# A minibinder against a Halomonas DUF3617 family protein

The target is a DUF3617 family protein from an unclassified Halomonas, possibly a single domain of it. The site consists largely of β-strands, bordered by loops and short helical stretches, and mixes polar with hydrophobic side chains.

Target sequence: MSRLNSLALLALLMPCTLWAQDDFQSGLWRVDMTTFNLPRAEDDAPVSSATDTLCLTPEQAQSPQGVVQALWGQVSCNDVEIGYRDGGAKVSVACGEGDSAMRSVDTLTFDSPTAFISELKTDSHGYTAQTLSEYRWLASDC

Starting binder, 82 residues: NKPVTFSFSEFAKTKDPAKKREMIKNLKKIFAQMFGADAADDDEAFKAFFNMFVSRLMRYADAFADSDRDDVRDFFERFLRQ

Here is the predicted structure of the unmutated complex.
Amino acid sequence: MSRLNSLALLALLMPCTLWAQDDFQSGLWRVDMTTFNLPRAEDDAPVSSATDTLCLTPEQAQSPQGVVQALWGQVSCNDVEIGYRDGGAKVSVACGEGDSAMRSVDTLTFDSPTAFISELKTDSHGYTAQTLSEYRWLASDC
Amino acid sequence: NKPVTFSFSEFAKTKDPAKKREMIKNLKKIFAQMFGADAADDDEAFKAFFNMFVSRLMRYADAFADSDRDDVRDFFERFLRQ
């Protein structure tokens, strides 16, 4: 008898399972980057810190694939592999040959339409560098 | 003594070749801190590092440069050949 009422109640309690995606705000983003050598202690000083910007086009902002294209889409390297999962992506890139080879794995976590995180680990010459990047939306225009 | 820093957007916007060269020297210092002095003397490894992140330079050059996306890449490659 009250099945329609129960469905209406469930619809009120199901707040957007349909859209658990992935749209981002287009425009100007701030990125705060901090780089460390690994292994590290929690109080080790970073090798480098920087603030920079990224412009996401409306096309790039429509999906995780668009964000990955903005970060990695023009890389001139071999062995680019991309995996997508709920709320994230992982990009593996290898550049160079032999003893000069460099490998990176970028683990992306998509927190909201206005915030995402990158953990980049890069290996070269027997060392590993970790760059932690926090991306936050600033403005609709670049 | 300030920490050595590098900004891709500032590098792309900088027109003065001498200032760009100084920014690349700063990037090489950061690269040496990341991967050791042997890596810093390895021009092929530094080129691989640049190629790995060139898309970030091209994005900023497009956003702030007047005309030619390839100028940033060409400048960097000429610097490495010196």

All structures and binding effects described here are computed predictions, not laboratory measurements. Each candidate makes substitutions in the reference, the best binder so far, and is compared with it.

1. The first candidate combines L57R and Y60K. Binder Leu57 has no lasting target contact, while Tyr60 rests against target Thr53 and hydrogen-bonds to its backbone. Carrying both, the binder forms a stronger predicted interaction than the starting design and becomes the reference. Lys60 lets go, but Arg57 forms a salt bridge with target Asp52, which loses its hydrogen bonds to binder Ser7, Phe8 and Ser9. Binder Val4 now pairs its backbone with target Ser49. The charge pair and added strand pairing probably outweigh the losses.

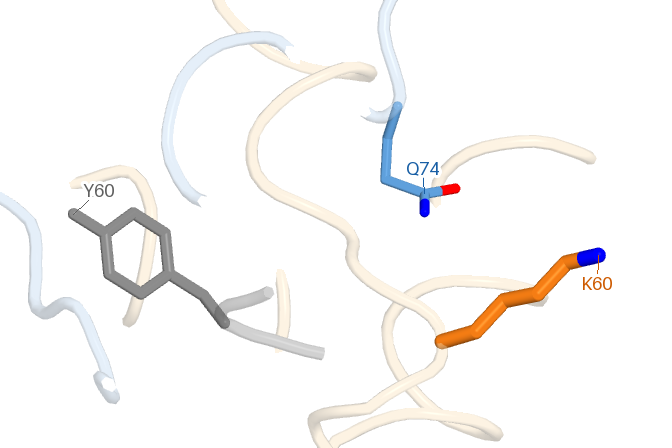
Y60K near target Gln74, with the old binder laid onto the new pose; the old side chain is gray, the new one orange and target residues blue. Dashes in these pictures mark polar contacts in a single prediction; the discussion ignores those that don't recur across predictions.

2. Next come P3T and N26D. Binder Pro3 lies against target Pro46 and Ser48, while Asn26 makes no sustained contact. Within the binder, these changes increase predicted affinity, and both enter the reference. Thr3 keeps the proline's contacts and adds a hydrogen bond to the backbone of target Pro46. That bond is the likelier cause, although Asp26, still unengaged, is not tested separately.

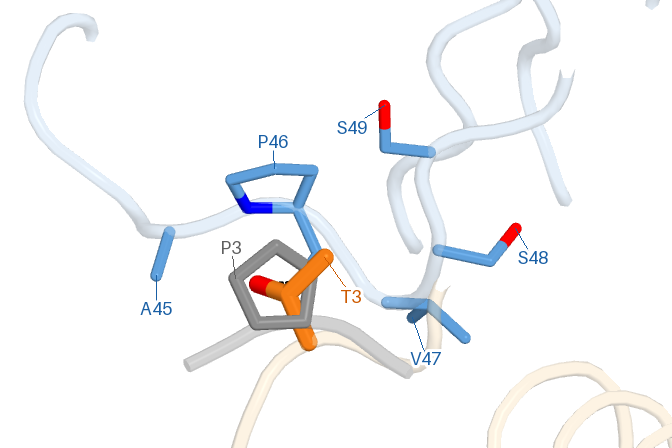
P3T beside target residues Ala45 to Ser49.

3. This candidate carries F31Y, A45S and M52I. Binder Phe31 grazes target Met102, Ala45 meets target Ser100, and Met52 sits among target Trp72, Val93, Cys95, Met102 and Ser104. Predicted binding stays about level, and the reference stands. Tyr31 remains peripheral, Ser45 hydrogen-bonds to target Ser124, and Ile52 keeps the pocket contacts except Val93. Small gains and losses may cancel.

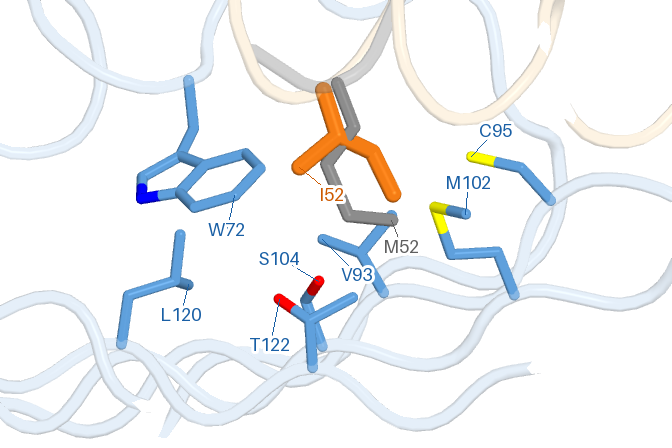
M52I among target Trp72, Val93, Cys95, Met102 and Ser104.

4. R57E is paired with L80E. Binder Arg57 touches target Met33 and forms the salt bridge with target Asp52; Leu80 is outside the interface. The modelled interaction is weaker than that of the reference, so neither is kept. Neither glutamate engages the target, and binder Phe6 and Phe8 lose their backbone pairing with target Thr51. Replacing an attractive charge with a repulsive one near Asp52 is the probable cause.

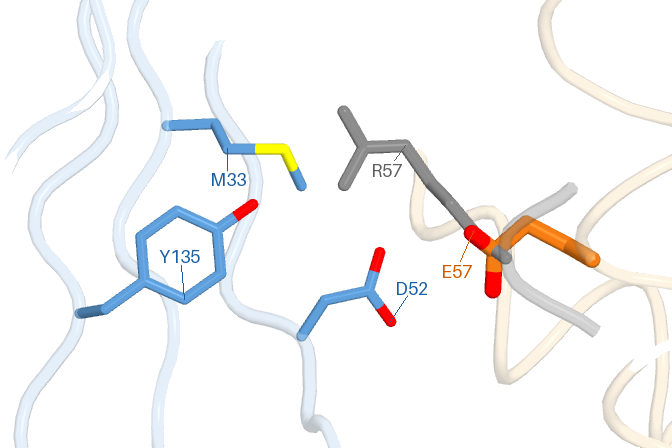
R57E near target Met33, Asp52 and Tyr135.

5. M52L, F53L and L80Y are made together. Binder Met52 occupies the pocket by target Trp72, Phe53 covers target Leu120 and Thr122, and Leu80 touches no target residue. These changes greatly decrease predicted affinity and are discarded. Leu52 retains only target Trp72 and Cys95, Leu53 just brushes Leu120, and Tyr80 stays clear. The leucines appear to fill this surface poorly, suggesting that shape matters as well as hydrophobicity.

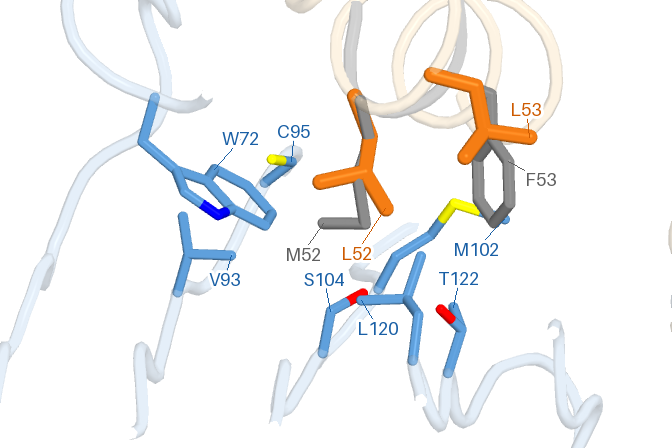
M52L and F53L facing target Trp72, Cys95, Met102, Leu120 and Thr122.

6. V72Y and F79T alter the binder's last helix, where neither original residue holds the target. Computed binding stays about level, leaving the reference unchanged. Tyr72 and Thr79 also remain out of contact, which presumably explains the indifference.

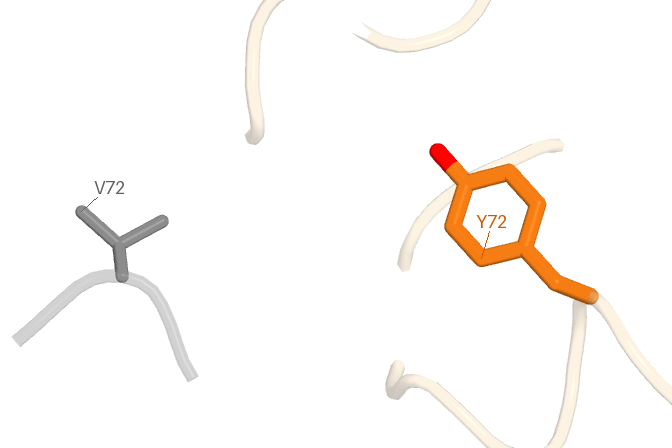
V72Y, with the old binder laid onto the new pose and no target residue near enough to draw.

7. This candidate joins V4I, M52I and D62P. Binder Val4 pairs its backbone with target Val47 and Ser49, Met52 fills the pocket, and Asp62 is unengaged. The binder forms a stronger predicted interaction, and all three substitutions pass into the reference. Ile4 preserves the pairing, Ile52 keeps the methionine's partners, and Pro62 reaches target Thr57. Binder Ala48 also gains target Met102. Proline may stiffen its loop while adding contact, but no substitution is isolated, and M52I also appears in the neutral candidate 3.

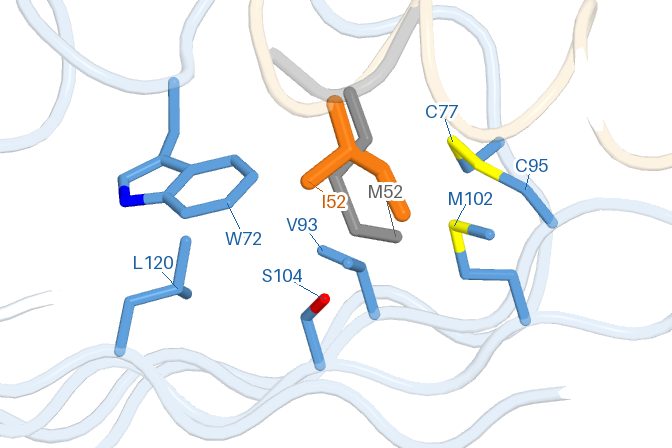
M52I with target Trp72, Cys77, Val93, Cys95, Met102 and Ser104.

8. F8S is combined with R69Q. Binder Phe8 lies across target Met33, Ala50 and Asp52 and pairs its backbone with Thr51; Arg69 has no stable partner. The changes decrease predicted affinity and are set aside. Ser8 has only a backbone hydrogen bond to target Asp52, binder Phe6 separates from target Thr51, and Gln69 skims target Gln74. The ring probably holds this end of the strand pairing in place.

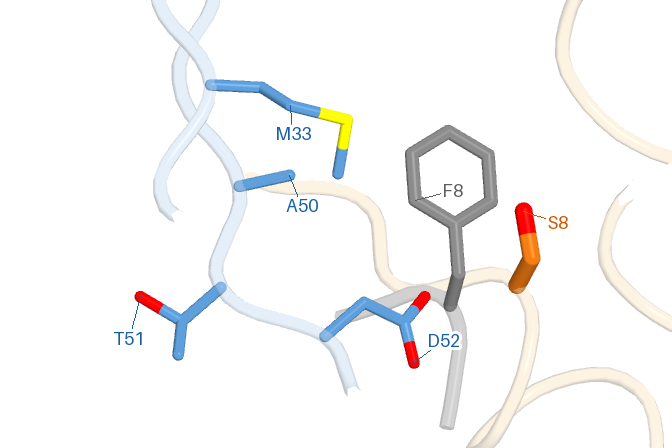
F8S beside target Met33, Ala50, Thr51 and Asp52.

9. F8L accompanies R56V. Binder Phe8 covers the patch at target Met33, while Arg56 leans on target Trp72 and hydrogen-bonds to the Leu71 backbone. Predicted binding drops sharply, and the reference stands. Leu8 loses the patch as serine does, binder Phe6 loses its strand pairing, and Val56 touches Trp72 without the hydrogen bond. Two anchors seem to weaken at once.

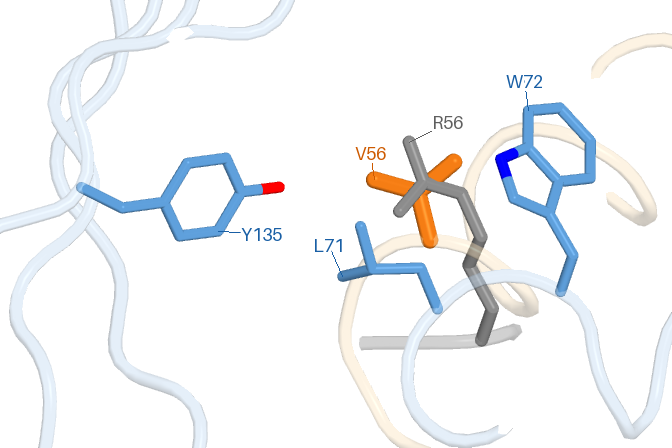
R56V near target Leu71, Trp72 and Tyr135, with the old binder laid onto the new pose.

10. N1Q and F53H follow. Binder Asn1 is free of the target, and Phe53 contacts target Leu120 and Thr122. The modelled interaction roughly matches that of the reference, which is retained. Gln1 stays free, while His53 keeps Leu120 and hydrogen-bonds to Thr122. A flat ring, even a polar one, seems to preserve a fit that leucine does not.

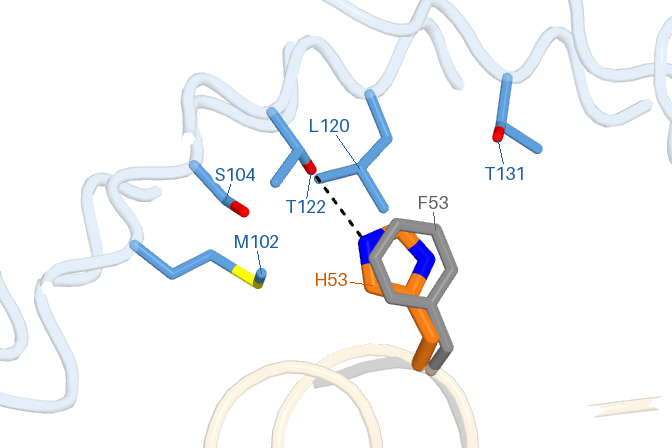
F53H near target Met102, Leu120, Thr122 and Thr131.

11. This candidate carries S7H and I30Q. Binder Ser7 lightly touches target Thr51, and Ile30 rests on target Ser48. The changes greatly decrease predicted affinity and are not kept. His7 remains marginal and Gln30 hydrogen-bonds to Ser48, but binder Thr3 loosens against target Pro46 and Ile4 unpairs from target Val47. Nonpolar packing at binder position 30 may support the neighbouring strand, though His7 could share responsibility.

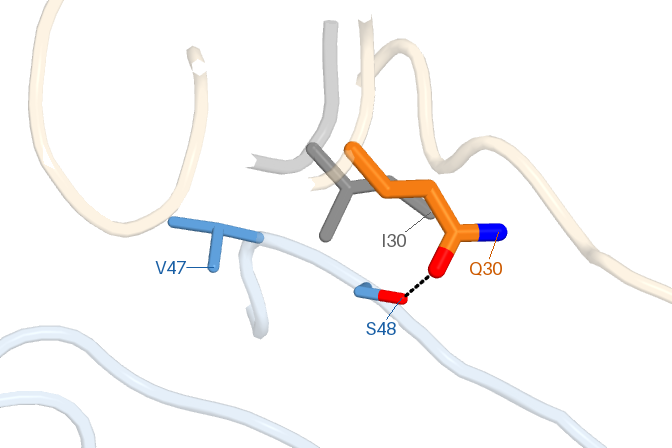
I30Q beside target Val47 and Ser48.

12. I24E and A65Q replace binder residues that have no persistent target contact. Computed binding stays about level, so the reference remains. Neither new side chain reaches the target, and binder Arg59 slips from target Gln74, apparently at little cost.

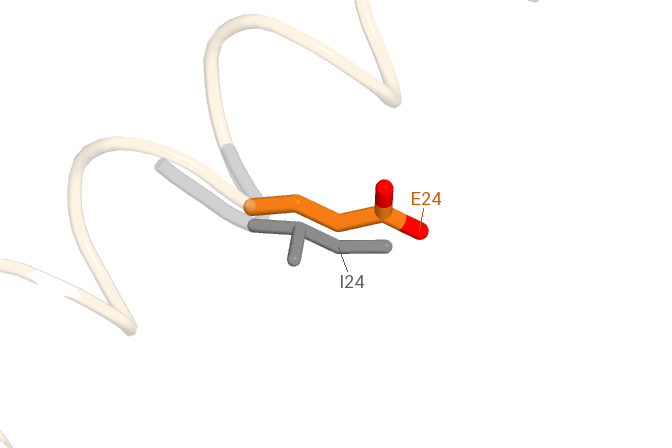
I24E, with no target residue near enough to draw.

13. T3V is tried with F8S. Binder Thr3 touches target Pro46 and Ser48 and hydrogen-bonds to the Pro46 backbone; Phe8 covers the Met33 patch. The predicted interaction is weaker than that of the reference, and both are dropped. Val3 keeps the packing without the hydrogen bond, and Ser8 again gives up the patch. The resemblance to candidate 8 points toward the shared F8S.

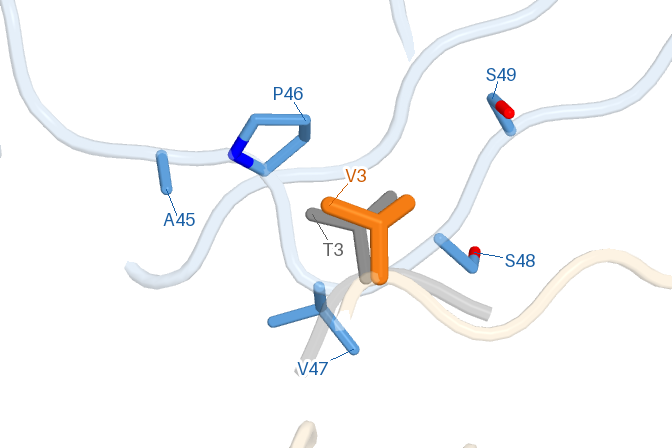
T3V beside target residues Ala45 to Ser49.

14. F6L is paired with F35Y. Binder Phe6 pairs its backbone with target Ser49 and Thr51, while Phe35 nestles among target Met102, Thr122, Ser124, Tyr127 and Ala129. The changes greatly decrease modelled affinity, and the reference stands. Both replacements keep those contacts, and Tyr35 adds a hydrogen bond to the Thr122 backbone. Binder Ile52 loses target Val93 and Arg59 loses target Gln74, but the contacts do not explain so large a fall.

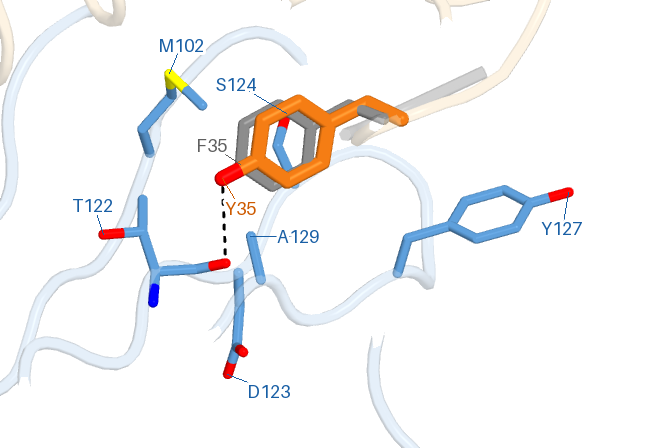
F35Y among target Met102, Thr122, Asp123, Ser124, Tyr127 and Ala129.

15. S9W and R59E come next. Binder Ser9 skirts target Thr51, Asp52 and Thr53, and Arg59 rests against target Gln74. Predicted binding drops, and neither is adopted. Trp9 makes only glancing contact, Glu59 keeps Gln74, and binder Ile52 loses target Val93. Added bulk or added negative charge may be responsible; the contacts do not settle it.

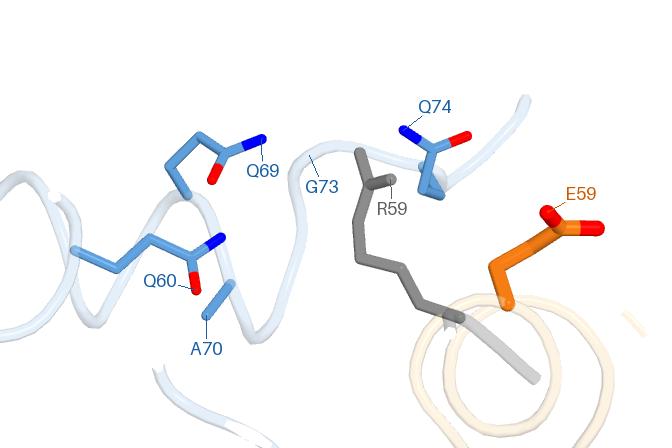
R59E near target Gln60, Gln69, Ala70 and Gln74.

16. R56L is made with R69S. Binder Arg56 engages target Trp72 and the Leu71 backbone, while Arg69 stands apart. The computed interaction is weaker than that of the reference, which stays. Leu56 contacts target Leu71, Trp72 and Val75 but cannot supply the hydrogen bond, and Ser69 is unengaged. As with valine, nonpolar contact seems an incomplete replacement for arginine.

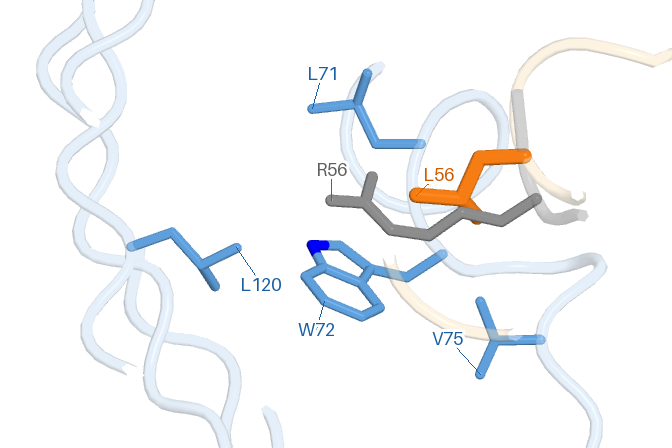
R56L beside target Leu71, Trp72, Val75 and Leu120.

17. This candidate combines D42E, I52Y and R69K. Binder Asp42 hydrogen-bonds to target Ser100 and His125, Ile52 fills the pocket, and Arg69 has no target partner. The changes greatly decrease predicted affinity and are discarded. Glu42 loses the hydrogen bonds, and Lys69 stays clear. Tyr52 reaches target Cys77 and hydrogen-bonds to Ser104, but binder Ala48 leaves target Cys95 and Met102. The larger ring may prop the helix away, while glutamate may be too long for its partners.

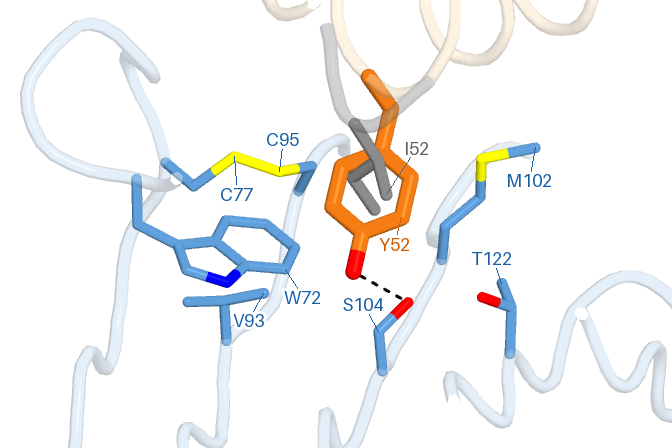
I52Y among target Trp72, Cys77, Val93, Cys95, Met102 and Ser104.

18. S7D, A65Q and S67K are tested together. Binder Ser7 grazes target Thr51, while Ala65 and Ser67 lie outside the interface. Predicted binding stays about level, and the reference is unchanged. Asp7 is equally marginal and the other two stay out of contact, so these positions probably contribute little directly.

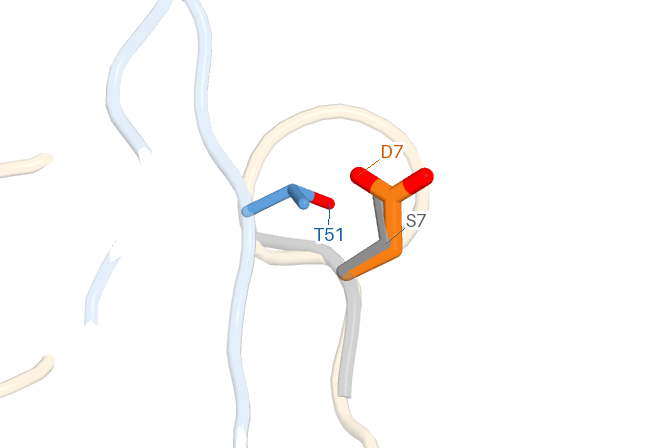
S7D beside target Thr51.

19. F50Y, N51I and A65Q are introduced. Binder Asn51 brushes target Val75, Ser76 and Cys77; Phe50 and Ala65 make no lasting contact. The modelled interaction roughly matches that of the reference, so none is kept. Tyr50 and Gln65 stay unengaged, and Ile51 only skims target Val75, Cys77 and Cys95, probably too lightly for its hydrophobicity to help.

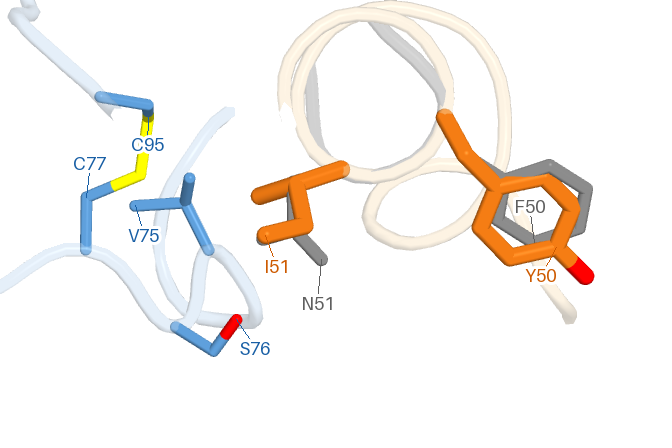
N51I and F50Y near target Val75, Ser76, Cys77 and Cys95.

The best design is candidate 7, which carries P3T, V4I, N26D, M52I, L57R, Y60K and D62P. It is predicted to bind far better than the starting design, with a confidently modelled interface.

Final binder: NKTITFSFSEFAKTKDPAKKREMIKDLKKIFAQMFGADAADDDEAFKAFFNIFVSRRMRKAPAFADSDRDDVRDFFERFLRQ

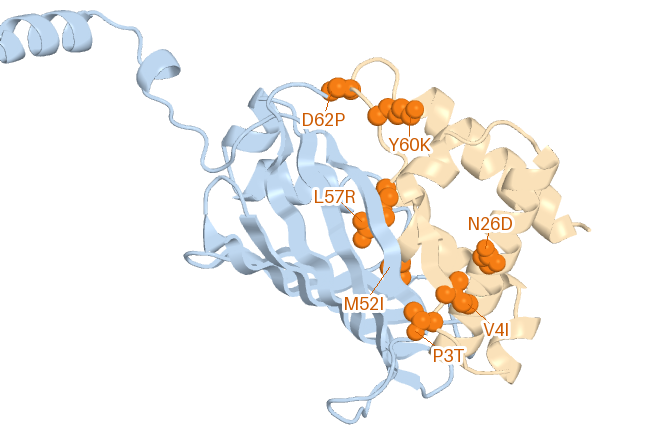
The final complex, with the target pale blue, the binder pale orange and side chains that differ from the start as orange spheres.

The predictions favor a binder that pairs a strand with the target from Val47 to Thr51 and lays helices over the adjoining surface. Along that strand they favor a hydrogen-bond donor at binder position 3, facing the backbone of target Pro46, and phenylalanine at position 8, over target Met33 and Ala50. Isoleucine at binder position 30 appears to support this arrangement.

In the helices, they favor isoleucine or methionine at binder position 52, in the pocket by target Trp72 and Met102, and a flat ring at position 53, against target Leu120 and Thr122. Binder Phe35 fills the neighbouring hollow at target Tyr127. The preferred polar anchors are binder Asp42 for target Ser100 and His125, Arg56 for the target's Leu71 backbone, and Arg57 for target Asp52.

The predictions disfavor removing the ring at binder position 8, placing leucine or tyrosine at 52, making 56 purely nonpolar, putting an acid at 57, and combining F6L with F35Y. Every candidate contains several substitutions, so these assignments remain inferences. An added hydrogen bond alone does not ensure stronger predicted binding, especially where established packing is disturbed.